Tuning a nanobody against a Daldinia glutathione S-transferase

The surface this nanobody covered on Daldinia glutathione S-transferase was a patchwork: the end of a helix and the loop after it, a loop near the N-terminus, and part of another helix. The structures were all predictions, and every effect on binding was judged from those models, not measured.

Target: MQPIKIYNGPHGQGPNPWKPIIIAEELGLPYEIVWIPYSEIKSEPYTSLNPNGRLPAMIDPNKNVTLWESGAIINYLITIYDKDLKLTYGDDRLEEKWQLQSWLMFQMSGQGPMFGQKIWFTHIHIEQNLQTAIDRYGNEAKRIMGVVNNSLHKQRQKRGLSDHDPVWLVGDKCTYADLSFVSWNTLLGTIFPGGSLDLEKEFPEYFRWHANMIKRPATKKVLEFREEEISGR

Starting nanobody: QVQLVESGGGLVQAGGSLRLSCVVSGSSSIIFLSGWYRQAPGKQRELVAAINIKGNTNYVDSVKGRFTISKDNAKKTVYLQMNSLKPEDTADYFCNLRVVNLSGGEVWGQGTQVTVSS

Co-folded model of the target and the binder:
Amino acid sequence: MQPIKIYNGPHGQGPNPWKPIIIAEELGLPYEIVWIPYSEIKSEPYTSLNPNGRLPAMIDPNKNVTLWESGAIINYLITIYDKDLKLTYGDDRLEEKWQLQSWLMFQMSGQGPMFGQKIWFTHIHIEQNLQTAIDRYGNEAKRIMGVVNNSLHKQRQKRGLSDHDPVWLVGDKCTYADLSFVSWNTLLGTIFPGGSLDLEKEFPEYFRWHANMIKRPATKKVLEFREEEISGR
Amino acid sequence: QVQLVESGGGLVQAGGSLRLSCVVSGSSSIIFLSGWYRQAPGKQRELVAAINIKGNTNYVDSVKGRFTISKDNAKKTVYLQMNSLKPEDTADYFCNLRVVNLSGGEVWGQGTQVTVSS
């Protein structure tokens, strides 16, 4: 099968292209990262692939499909290529199958945007000292982590799991819903600089959940490759 | 590890000019925001000028039209050109970077002294 093309920015710094890349690696799919300068994403030809002028976009030459939005790309990869249900549930677990979508949409509408706004106002915006904006997005980022942490704790209790057992957002295995949070989680030190977040103390289920995801061989491989790209190798 | 070294400070007469340099060394990281801050004796540290990854700049009102922040990515250097210096510009000047890494990142230099005599 031909490699699935996934567009990414230079140095791989933006977290969203890594969401579908993690899924492709976890599924053992052949993929190619197409590196594109940020100066080219707001105009043709790129805007024919992604009209919002952001990353990622995907081209699957095997199915003649072009797609944009990291969550839509994940849904596509799972629907078309996860026939063995490695990262999802089938129709015999219908409620759990659709609860995965709730968590994906929560990552897309909550985690990503609010973590991103916290980074923007803290580190990038030329008007520094907009403290009320910084506080708003920091508080919302922690609220979102609390939603995840509390849901994982309820799952641990419901399934009678010990503190040493992995726990997942839905059901009894790691899915695309869990993995969709990984790339943004890697930025928590940037989001909360200077020790302003003690993740293990404040959100212990979140901490363990992330640790369990990043040690998965395929996810680990992608994150190590990303780190090499960020360092300029 | 990212490290910053400032230079270009010194003693200058009012109306004179200085150019401060901040050389960035260590591991490469993406720099979101570069800034110059100053601290006069007995005063709080204040932002003087900033330049972000997009090239947008901001200046404190007291230096607008006199100071120019710039950067040279090839030399990994951030500059502050200070013209028409006044005695009230006398301070320690510090370079500050905001960087992206997994541990978060604000990095400060050790500072360079600027003294403007009347």

Numbering runs sequentially along each chain, with no antibody scheme. At the outset, the binder's CDR1 lay against target H11, Q13 and the stretch from I119 to Q128, CDR2 met I124 and I126, and CDR3 reached from T122 and H123 across to T186 and T190. The starting design served as the first lead.

1. The first variant combined F32Y in CDR1 with R98S in CDR3. F32 had packed against target I119, H123 and I124, while R98 leaned on H123 and hydrogen-bonded to Q128 and the T122 backbone. As far as predicted binding went, the pair was about neutral, and it was not kept. The binder docked differently, with Y32 grazing Q13 and S98 against T190, so the tie did not show that the old contacts were dispensable in the original pose.

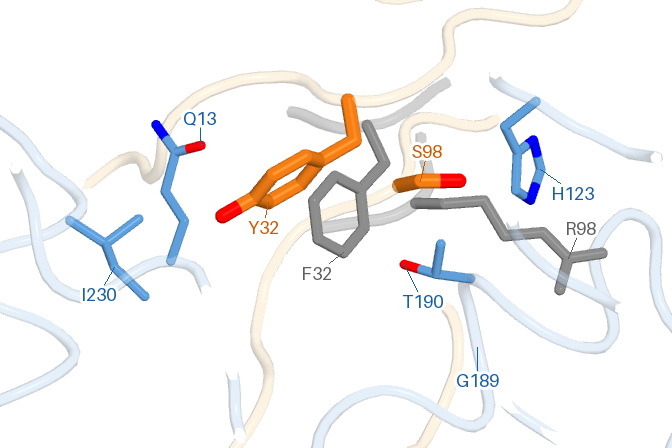
F32Y and R98S near target Q13, H123 and T190, with the old binder laid onto the new pose; old side chains are gray, new ones orange and target residues blue. Here and below, any dashes link polar atoms that lie close in one sampled model; a bond that most other predictions lack is treated as absent in the text.

2. L102F enlarged a CDR3 residue that rested on target T186. The predicted affinity roughly equalled that of the current lead, so leucine stayed. The ring kept T186 and also reached E227, but a charged glutamate probably offered little to an aromatic side chain.

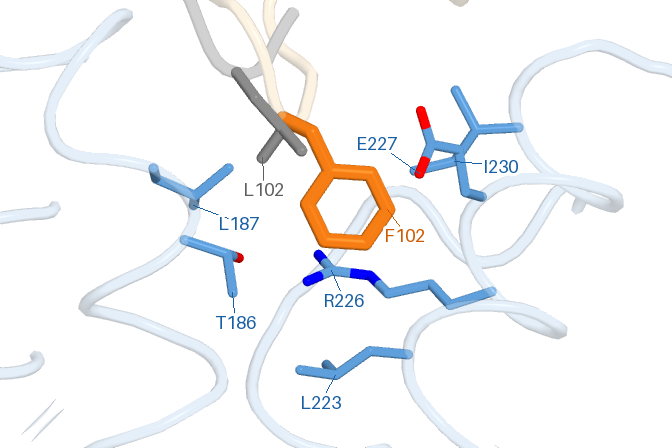
L102F beside target T186, R226 and E227.

3. G104P replaced a CDR3 glycine that only brushed target G189 and T190. Introduced into this binder, it was a neutral change for modelled binding and was dropped. Proline settled against G189, T190 and P193, suggesting that the loop tolerated a rigid residue without profiting from it.

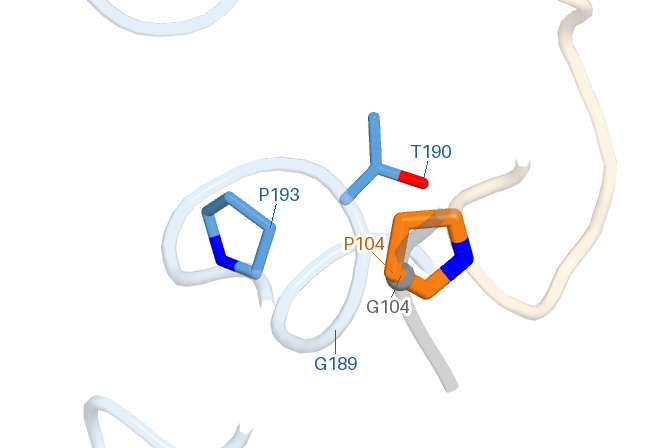
G104P with target G189, T190 and P193.

4. L33T put a short, branched, polar residue in CDR1, where leucine had packed against target Q128. For predicted binding the swap was detrimental, and it was discarded. No reliable docking emerged, so new contacts could not be read. Threonine may simply have lacked the reach.

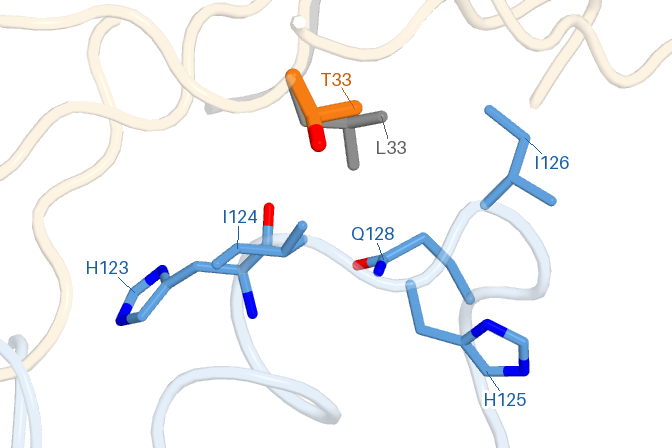
L33T overlaid on the earlier design's pose, beside target H123 to I126 and Q128.

5. T57V and N58Y came together in CDR2, where T57 skimmed target I126 and N58 packed against it. The computed affinity was about level with the current lead, which stayed in place. V57 remained peripheral, while Y58 covered I126 and E127, apparently adding surface of little value.

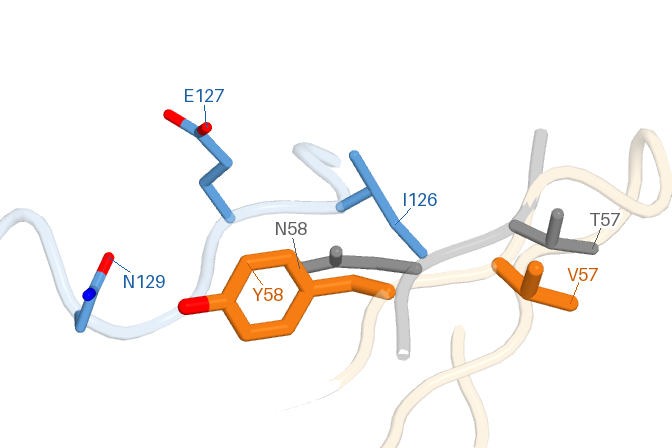
N58Y and T57V near target I126, E127 and N129.

6. This variant carried I30S and L33S in CDR1 and G105W in CDR3. I30 had contacted target H11 and Q13, L33 had contacted Q128, and G105 had no consistent partner. The set was a setback for predicted binding and was rejected. Again the model found no dependable pose. Trimming both hydrophobic CDR1 contacts was a plausible cause, though the bulky tryptophan could not be excluded.

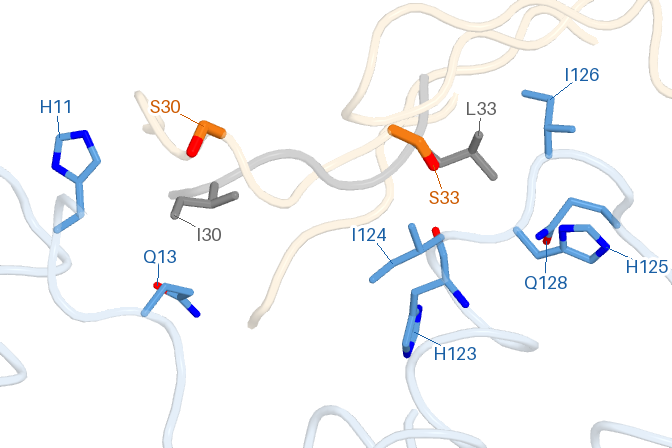
L33S and I30S overlaid on the earlier design's pose, near target H11, Q13, H123 and Q128.

7. S28N and I30L both altered CDR1. S28 had hardly reached target I230 and S231, and I30 sat against H11 and Q13. In terms of predicted binding, the pair was strongly beneficial and became the current lead. N28 packed against H11 and I230, hydrogen-bonded to the E229 backbone, and used its own backbone to bond with Q13 and the I230 main chain. L30 lay against Q13 and Y38, and binder K54 picked up target W120. Tying the target's N-terminal loop and C-terminal end to CDR1 likely explained the gain, although neither swap was tested alone.

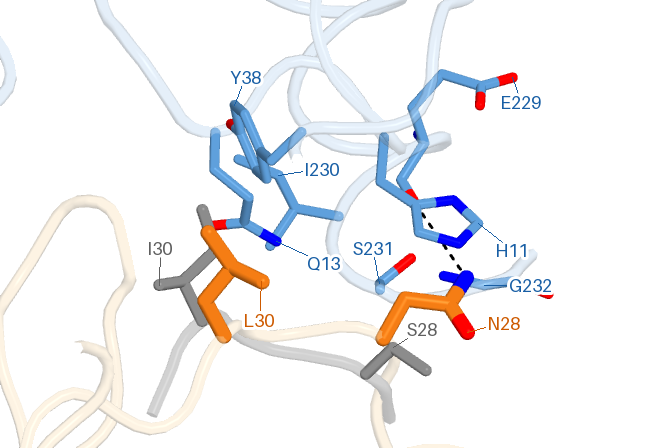
S28N and I30L among target H11, Q13, Y38, E229 and I230, with the old binder laid onto the new pose.

8. Next came L33R, R98H and G104R. L33 touched target Q128, R98 engaged T122, H123 and Q128, and the G104 backbone now hydrogen-bonded to T190. The predicted affinity exceeded that of the current lead, and all three were carried forward. R33 hydrogen-bonded to the backbones of T122 and H125 while lying against H123 and Q128. H98 packed and hydrogen-bonded with H123, framework Y37 gained a bond to Q128, and R104 only skirted G189 and T190. Backbone carbonyls left exposed at a helix end suit arginine's hydrogen-bond donors, so R33 may have taken over the old role of R98, but the credit belonged to the set.

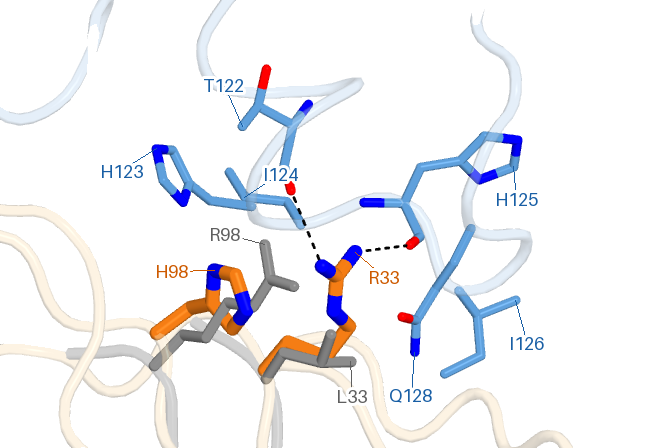
L33R and R98H against target T122, H123, H125 and Q128.

9. I53V and T57S shortened CDR2 residues that made glancing contact with target I124 and I126, respectively. The change was neutral for computed binding and was not adopted. Both positions stayed marginal, which probably explained the indifference. Elsewhere, binder N58 gained a bond to the I126 backbone and L30 lost Y38.

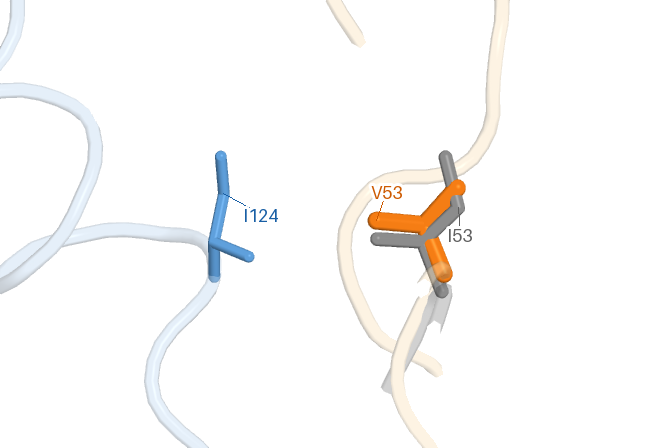
I53V next to target I124.

10. R33N was paired with N101H in CDR3. R33 had spanned target T122, H123, H125 and Q128, and the N101 backbone had bonded to T190. For predicted binding, this was severely detrimental, and the lead was unchanged. N33 bonded to the backbone from H123 to H125 and packed on I124, while H101 turned to Q13. Meanwhile binder N28 lost its packing on I230, and F32 lost I119 and H123. The new hydrogen bonds seemed to come at the cost of the surrounding fit, and either swap could have been responsible.

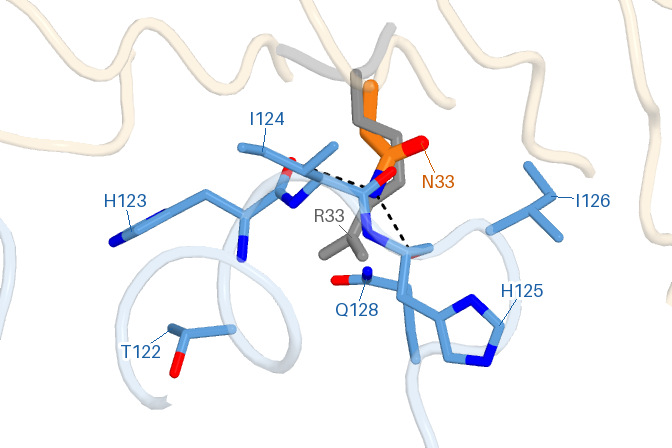
R33N beside the target segment from T122 to Q128.

11. S29A and F32L were made in CDR1, where S29 lightly touched target Q13 and I230, and F32 packed against I119, H123 and I124. The modelled affinity surpassed that of the current lead, so both were kept. A29 remained at the fringe, and L32 held H123 and I124 but gave up I119. The contacts did not explain the improvement.

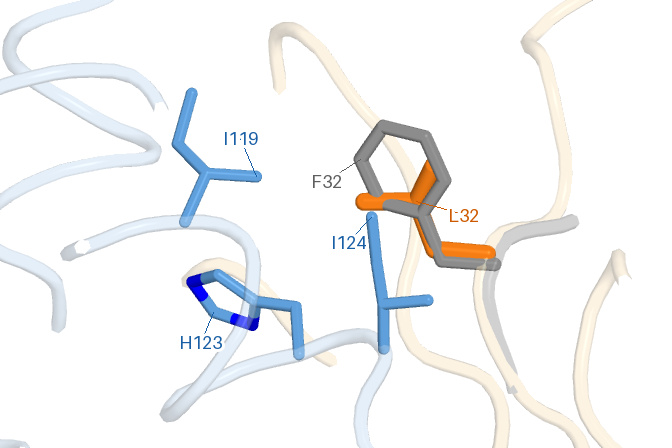
F32L with target I119, H123 and I124.

12. This variant combined L30G, R33K and G105Y. L30 had packed on target Q13 and Y38, R33 had bonded to the T122 and H125 backbones and lain against H123, I124 and Q128, and G105 was marginal. The combination was a major setback for predicted binding and was discarded. G30 retained only a backbone bond to Q13, K33 kept just H123 and H125, and Y105 found no stable partner. Binder N28 also lost its E229 bond and I230 packing, which new contacts from L47, N58 and N101 apparently could not offset. Glycine has no side chain to pack and lysine lacks arginine's broad, flat donor group, so both may have contributed.

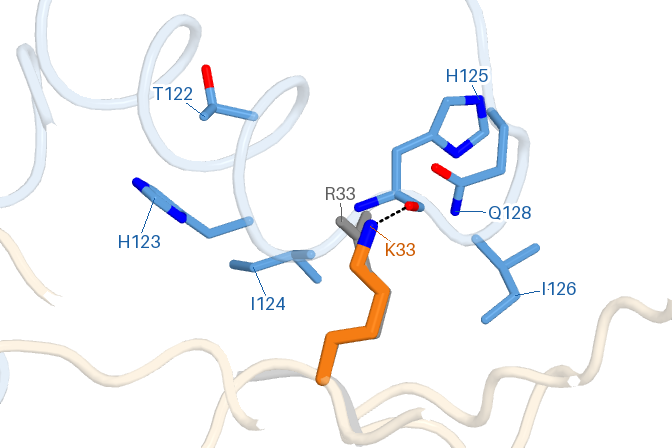
R33K near target T122, H123, H125 and Q128.

13. V100L lengthened a CDR3 residue that barely reached target Q13, L187 and T190. As far as predicted binding went, it was beneficial, and it joined the lead. L100 now packed against L187. As a lone swap it could take the credit, most likely because the extra carbon closed a gap to a hydrophobic partner.

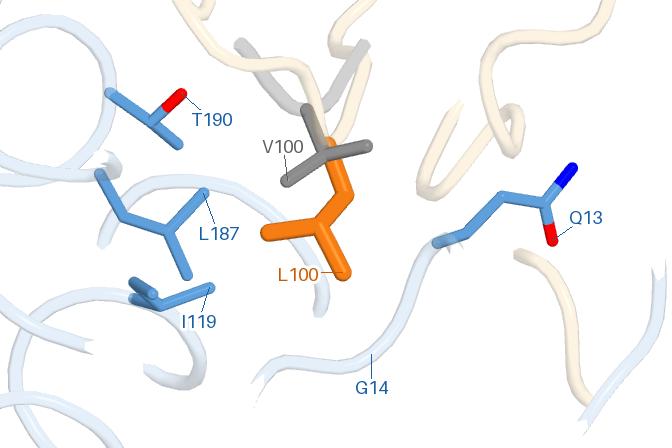
V100L among target Q13, I119, L187 and T190.

14. R104Q and G105Q changed neighbors in CDR3. The R104 backbone had by now formed a bond to target T190, while G105 brushed H123, G189 and T190. The expected affinity about matched that of the current lead, and the pair was left out. Q104 had no lasting contact, Q105 packed against G189 and T190, and binder L100 gained Q13. This looked like an even trade.

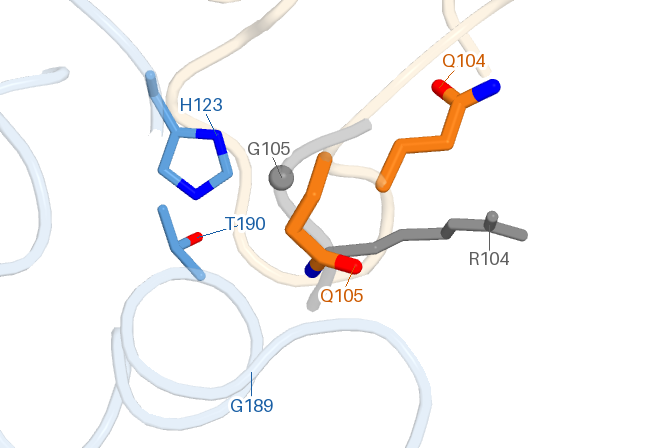
G105Q and R104Q near target H123, G189 and T190.

The best design overall was variant 13, carrying S28N, S29A, I30L, F32L, L33R, R98H, V100L and G104R. It was predicted to bind far better than the start, with a confidently modelled interface.

Final nanobody: QVQLVESGGGLVQAGGSLRLSCVVSGSNALILRSGWYRQAPGKQRELVAAINIKGNTNYVDSVKGRFTISKDNAKKTVYLQMNSLKPEDTADYFCNLHVLNLSRGEVWGQGTQVTVSS

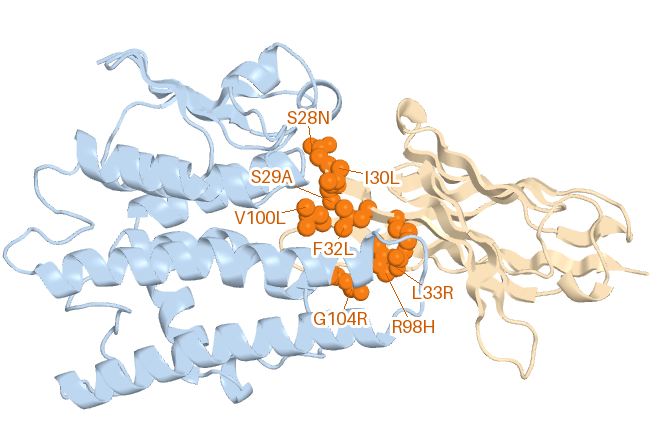
The final complex, with the target pale blue, the binder pale orange and side chains that differ from the start as orange spheres.

The predictions favored a binder that gripped the target's T122 to Q128 segment and its H11, Q13 and I230 region together. On the binder, that meant asparagine at 28 to hydrogen-bond with the target backbone, leucines at 30 and 32 for packing, and arginine at 33 for the exposed backbone at the helix end. Histidine at 98 paired with target H123, and leucine at 100 reached L187, the only gain traced to a single swap. Binder Y37 bonded to Q128, N52 and N58 held the I124 to I126 backbone, and N101 and R104 met T190 through their own backbones.

The models argued against short residues at 33 and against stripping the side chain from 30, and gave no support to lysine at 33, though most of that evidence came from combined swaps. Extra bulk at 58 or 102 and small changes at 53 or 57 brought no predicted benefit.